# Reading a minibinder interface through its side chains

The starting design is a 69-residue, three-helix minibinder that sits against a metallophosphoesterase from the FCB group of bacteria.

Target sequence: MTSQRQVRIAAVGDLHFDSQRRGHLLEMFSVIGREANVLVLCGDLTTHGHANQMEAFVEELQGVDIPIVAVLGNHDFEADEESVLCDILIERGVHVLDGSSVEIEGIGFAGVKGFGGGFGRWALGPFGERIYKEFVQAAIEEELKLETALRTLRTETRVAILHYSPIPDTLKGEPAEIFPFLGSSRLLPPIETYGVDVVFHGHAHIGTPHGLTPGGITVYNVAMSVLEKSTGSPYRIWTTNAPDRRKEA

Starting design: GALQQFAGRELRNLDDFPDVLREVVAASEKPFTQRDIQELMGVAFALEKLGDPAEAQRRFRAFLRRKDQ

The binder's first helix runs past the target's His75, Ile178 and Phe181. Its second lies across a largely hydrophobic surface that includes the target's Leu124, Tyr132 and Phe135, and its third reaches the target's Glu129 and Ile131.

All structures and binding effects described here come from a prediction model, not from laboratory measurements. Each step is compared with the working design, the best variant up to that point. Swaps always refer to binder positions.

## Step 1: M41A

Q: What happens when Met41, in the binder's second helix, shrinks to alanine?

A: Computed binding goes up sharply. Methionine rests against the target's Leu124, Phe135 and Phe181, whereas alanine reaches only Phe135. The long side chain may crowd this spot, with a methyl group letting the helix settle more comfortably. M41A enters the working design.

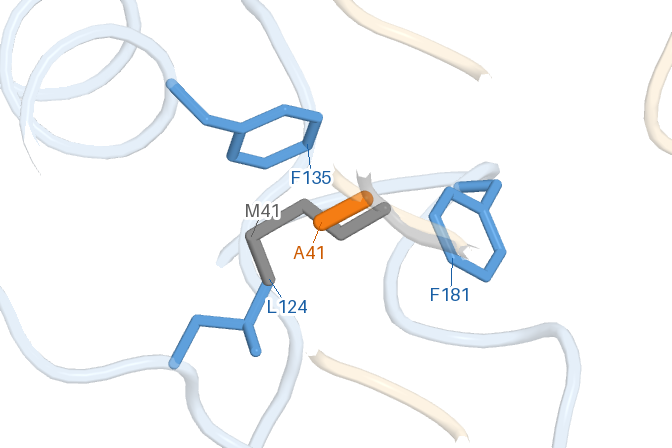
M41A with the old side chain in gray, the new one in orange, and the target's Leu124, Phe135 and Phe181 in blue. Only one of the repeated predictions is pictured each time, with dashes for its possible hydrogen bonds; some don't hold up in repeat predictions, and the text doesn't count them.

## Step 2: E39Y

Q: How does tyrosine fare in place of the binder's Glu39?

A: The variant is predicted to bind more weakly. Both side chains only graze the target's Tyr132, so the ring adds no real packing. The binder's Gln34 shifts its hydrogen bond from the backbone of target Arg121 to that of Ala123, but the contacts offer no clear cause.

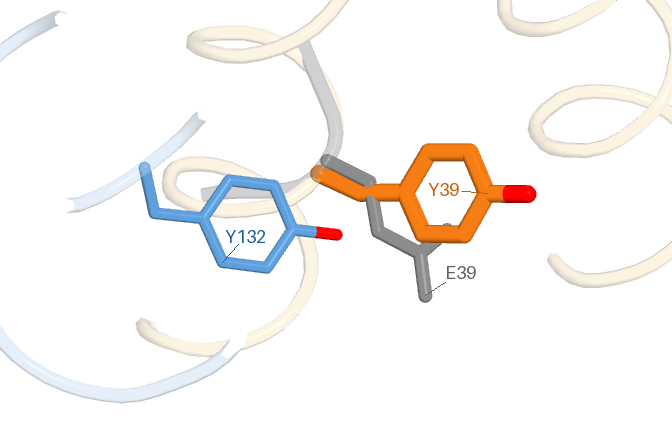
E39Y beside the target's Tyr132.

## Step 3: G42W

Q: What if Gly42, midway along the binder's second helix, becomes tryptophan?

A: Computed binding drops steeply. Tryptophan presses against the target's Ile131 and Tyr132, which glycine hardly reaches. Meanwhile, the binder's Gln34 and Gln38 lose their hydrogen bonds to the target backbone, and its Arg59 loses a salt bridge to target Glu129. The bulky ring probably wedges the surfaces apart.

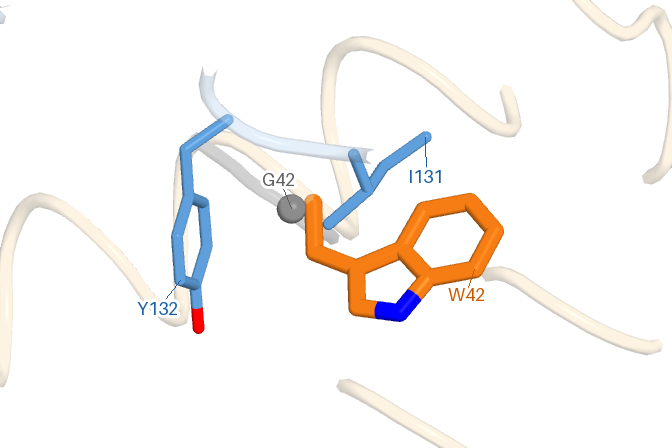
G42W with the target's Ile131 and Tyr132.

## Step 4: R22N

Q: What does asparagine do in place of Arg22 on the binder's first helix?

A: The swap is predicted to be very harmful. Arginine forms a salt bridge with the target's Glu174 and lies along its Pro175, Ile178 and Ile206. Short, neutral asparagine keeps only Pro175, suggesting that charge, reach or both matter here.

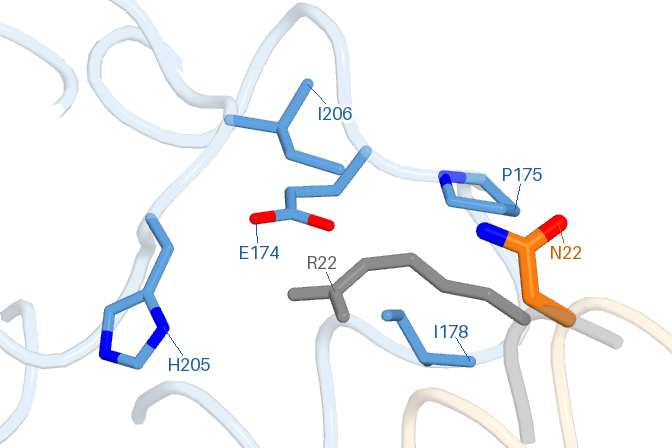
R22N among the target's Glu174, Pro175, Ile178, His205 and Ile206.

## Step 5: V25M

Q: One turn further along, what comes of changing the binder's Val25 to methionine?

A: This design is predicted to bind much more weakly. Methionine keeps valine's contact with target Glu177 and adds Pro175, while binder Ile37 gains target Phe181. However, binder Gln34 loses its hydrogen bond to the backbone of target Arg121. The longer side chain may nudge the binder into a poorer fit.

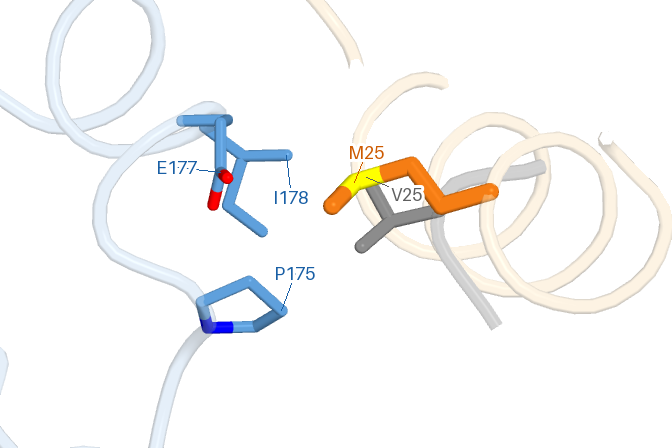
V25M near the target's Pro175, Glu177 and Ile178.

## Step 6: D16L

Q: How does leucine compare with Asp16, early in the binder's first helix?

A: Computed binding goes down. Aspartate brushes the target's His75, while leucine finds no consistent partner. A likely cost is leaving a greasy side chain exposed to water, where a charged one is at ease.

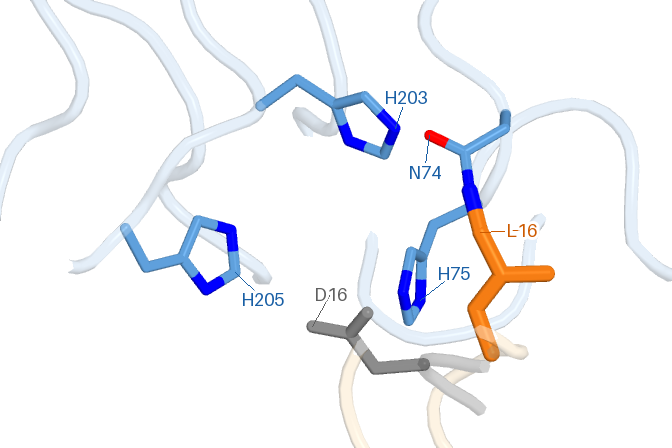
D16L with the target's Asn74, His75, His203 and His205.

## Step 7: T33A/R59W

Q: What follows when the binder's loop residue Thr33 becomes alanine and its third-helix Arg59 becomes tryptophan?

A: Together, the swaps are predicted to do severe harm. Beforehand, Thr33 skims the target's Trp122, and Arg59 pairs with target Glu129 while leaning on Ile131. The variant cannot be placed reliably on the target, so its contacts are unknown, and neither swap can be blamed alone.

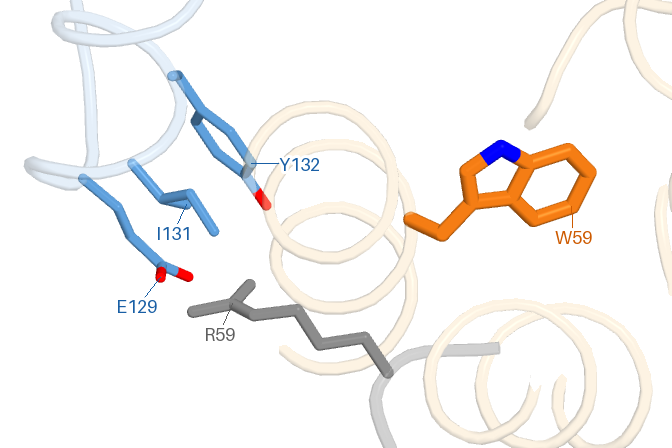
R59W, with the variant overlaid on the earlier design's pose, beside the target's Glu129, Ile131 and Tyr132.

## Step 8: V20A/S28A

Q: What is the effect of alanine at both Val20 in the binder's first helix and Ser28 in the following loop?

A: The pair is predicted to be helpful. Neither position touches the target steadily, before or after. Elsewhere, binder Asn13 gains target His48, and binder Leu14 meets target His75 and hydrogen-bonds through its backbone to Glu78. Binder Arg22 loses target Pro175. The benefit seems indirect, perhaps reflecting alanine's preference for helices, and both swaps are carried forward.

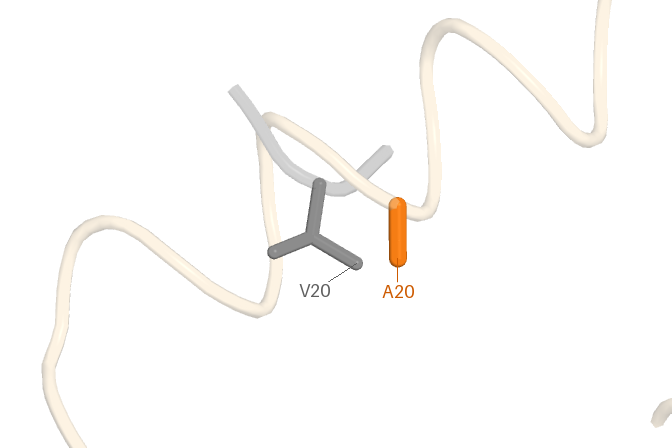
V20A, with no target residue close enough to be drawn.

## Step 9: R59H

Q: What if the binder's Arg59 changes on its own, to histidine?

A: Computed binding stays about level. Histidine keeps the contact with target Ile131 but gives up the salt bridge to Glu129. That bridge therefore looks dispensable, and its loss alone is unlikely to explain steps 3 and 7. The working design retains arginine.

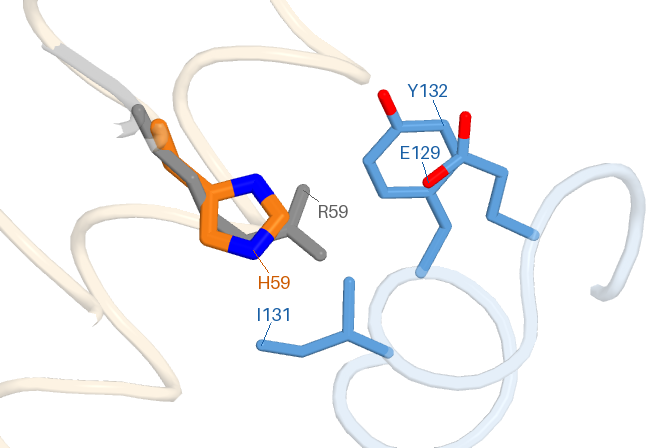
R59H next to the target's Glu129, Ile131 and Tyr132.

## Step 10: P18I

Q: How does the binder respond to isoleucine at Pro18 in its first helix?

A: It is predicted to bind more tightly. Proline scarcely reaches the target's Ile178, while isoleucine nestles against both Ile178 and Phe181, plausibly covering that hydrophobic patch better. Nearby, binder Asn13 trades target His48 for a hydrogen bond to Glu78, and binder Leu14 leaves target Asn74 and His75. P18I joins the working design.

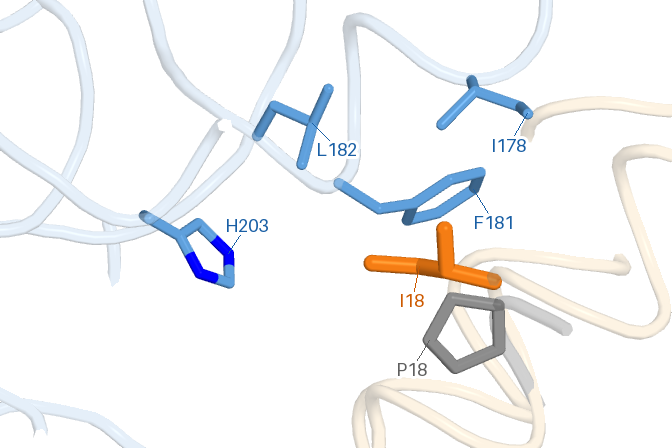
P18I facing the target's Ile178, Phe181, Leu182 and His203.

## Step 11: D15M/I18V

Q: What happens when the binder's Asp15 becomes methionine and its new Ile18 becomes valine?

A: There is little change in computed binding. Methionine loses aspartate's hydrogen bond to target His75 but lies against both His75 and His205. Valine only brushes target Ile178 and Phe181. A gain may offset a loss, or simply replacing proline may be much of what matters at position 18. Neither swap is kept.

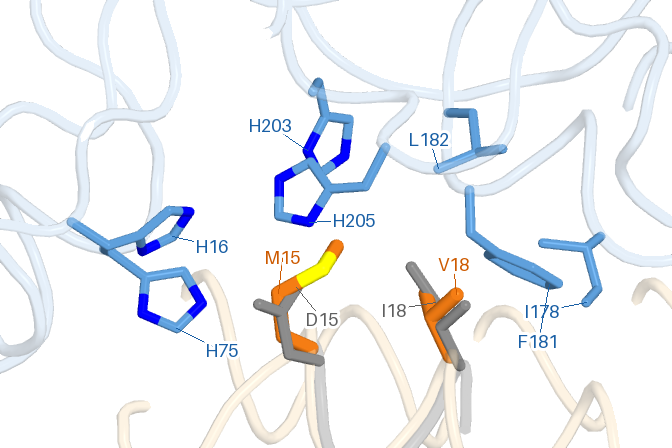
D15M/I18V with target residues including His75, Ile178, Phe181 and His205.

## Step 12: E48L

Q: What does leucine do at Glu48, late in the binder's second helix?

A: The swap is predicted to be harmless. Glutamate touches the target's Phe115 and hydrogen-bonds to its Tyr164. Leucine keeps Phe115 and meets target Asn74, so packing may compensate for the missing bond. Glutamate stays.

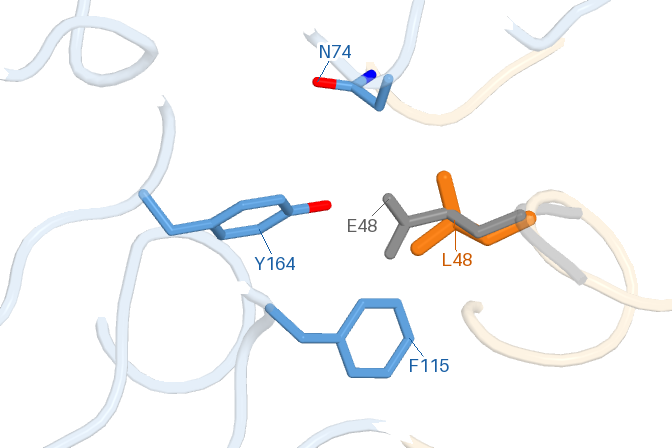
E48L among the target's Asn74, Phe115 and Tyr164.

## Step 13: Q38V

Q: How does valine compare with Gln38 in the binder's second helix?

A: Computed binding holds roughly steady. Valine cannot make glutamine's hydrogen bond to the backbone of target Phe127, but it stays against Tyr132 and adds Leu124. Hydrophobic contact appears to be a fair exchange, and the working design is unchanged.

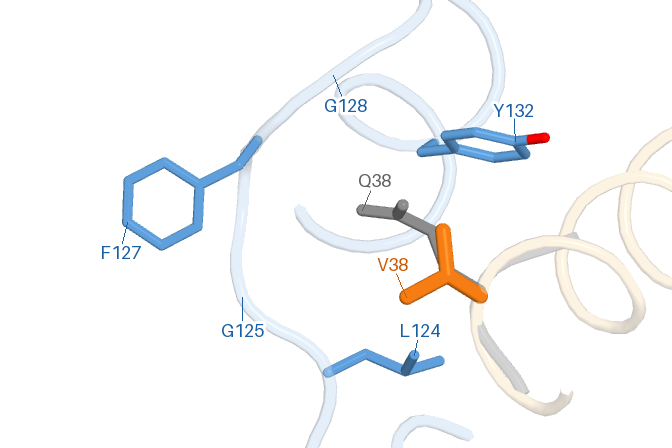
Q38V with the target's Leu124, Gly125, Phe127, Gly128 and Tyr132.

## Step 14: Q38R

Q: And what about arginine at the same position?

A: Predicted binding is again about the same. Arginine also loses the bond to target Phe127 and rests on Leu124 and Tyr132, presumably through its hydrocarbon stem. The position seems to accept quite different chemistries. Glutamine remains.

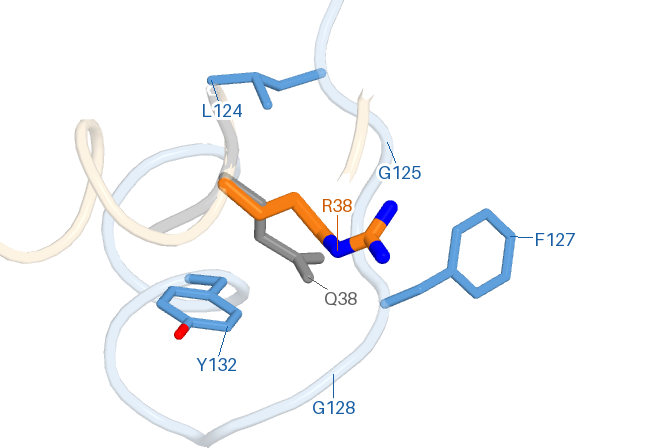
Q38R beside the target's Leu124, Gly125, Phe127, Gly128 and Tyr132.

## Step 15: E39V/A44Y

Q: What results from valine at Glu39 together with tyrosine at Ala44, both in the binder's second helix?

A: Computed binding goes down. Valine, like glutamate, only skims target Tyr132. Where alanine touches just the target's Phe181, tyrosine also reaches Phe115, Phe135 and Tyr164. It hydrogen-bonds to Tyr164, while binder Glu48 loses its own bond there. Crowding is possible, but so is a cost from removing Glu39, as in step 2. Both swaps are set aside.

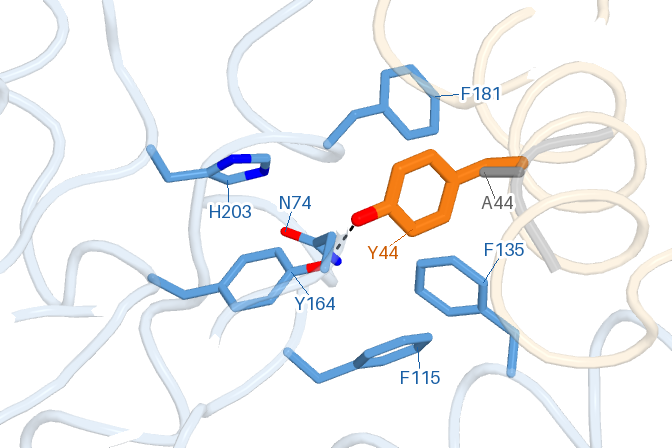
A44Y amid target residues including Phe115, Phe135, Tyr164 and Phe181.

## The final design

The best design in the series is P18I/V20A/S28A/M41A. It is predicted to bind far more tightly than the start, and its interface is modelled with confidence.

Final sequence: GALQQFAGRELRNLDDFIDALREVVAAAEKPFTQRDIQELAGVAFALEKLGDPAEAQRRFRAFLRRKDQ

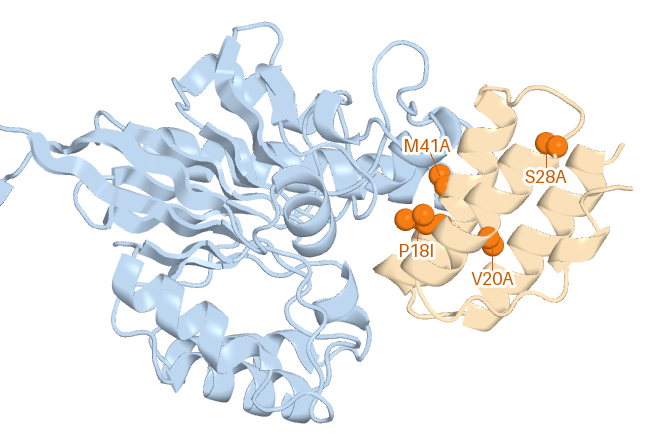
The final complex, with the target in pale blue, the binder in pale orange and side chains that differ from the start as orange spheres.

## What this target wants

The predictions favor hydrophobic cover over the target's Ile178, Phe181 and Phe135, supplied by the binder's Phe17, Ile18, Leu21, Leu40, Ala41, Ala44 and Phe45. They also favor long, positively charged Arg22 on the binder, reaching toward target Glu174.

Size matters along the binder. Alanine does much better than methionine at 41, valine than methionine at 25, and glycine than tryptophan at 42. Isoleucine is preferred to proline at 18, and alanines at 20 and 28 help as a pair. Positions 38, 48 and 59 can each give up a polar contact at little predicted cost.

The predictions argue against bulk at 25, 41 and 42, a short neutral residue at 22, leucine at 16 and tyrosine at 39, as well as the pairs T33A/R59W and E39V/A44Y. On this surface, a side chain that touches more of the target often gives weaker computed binding.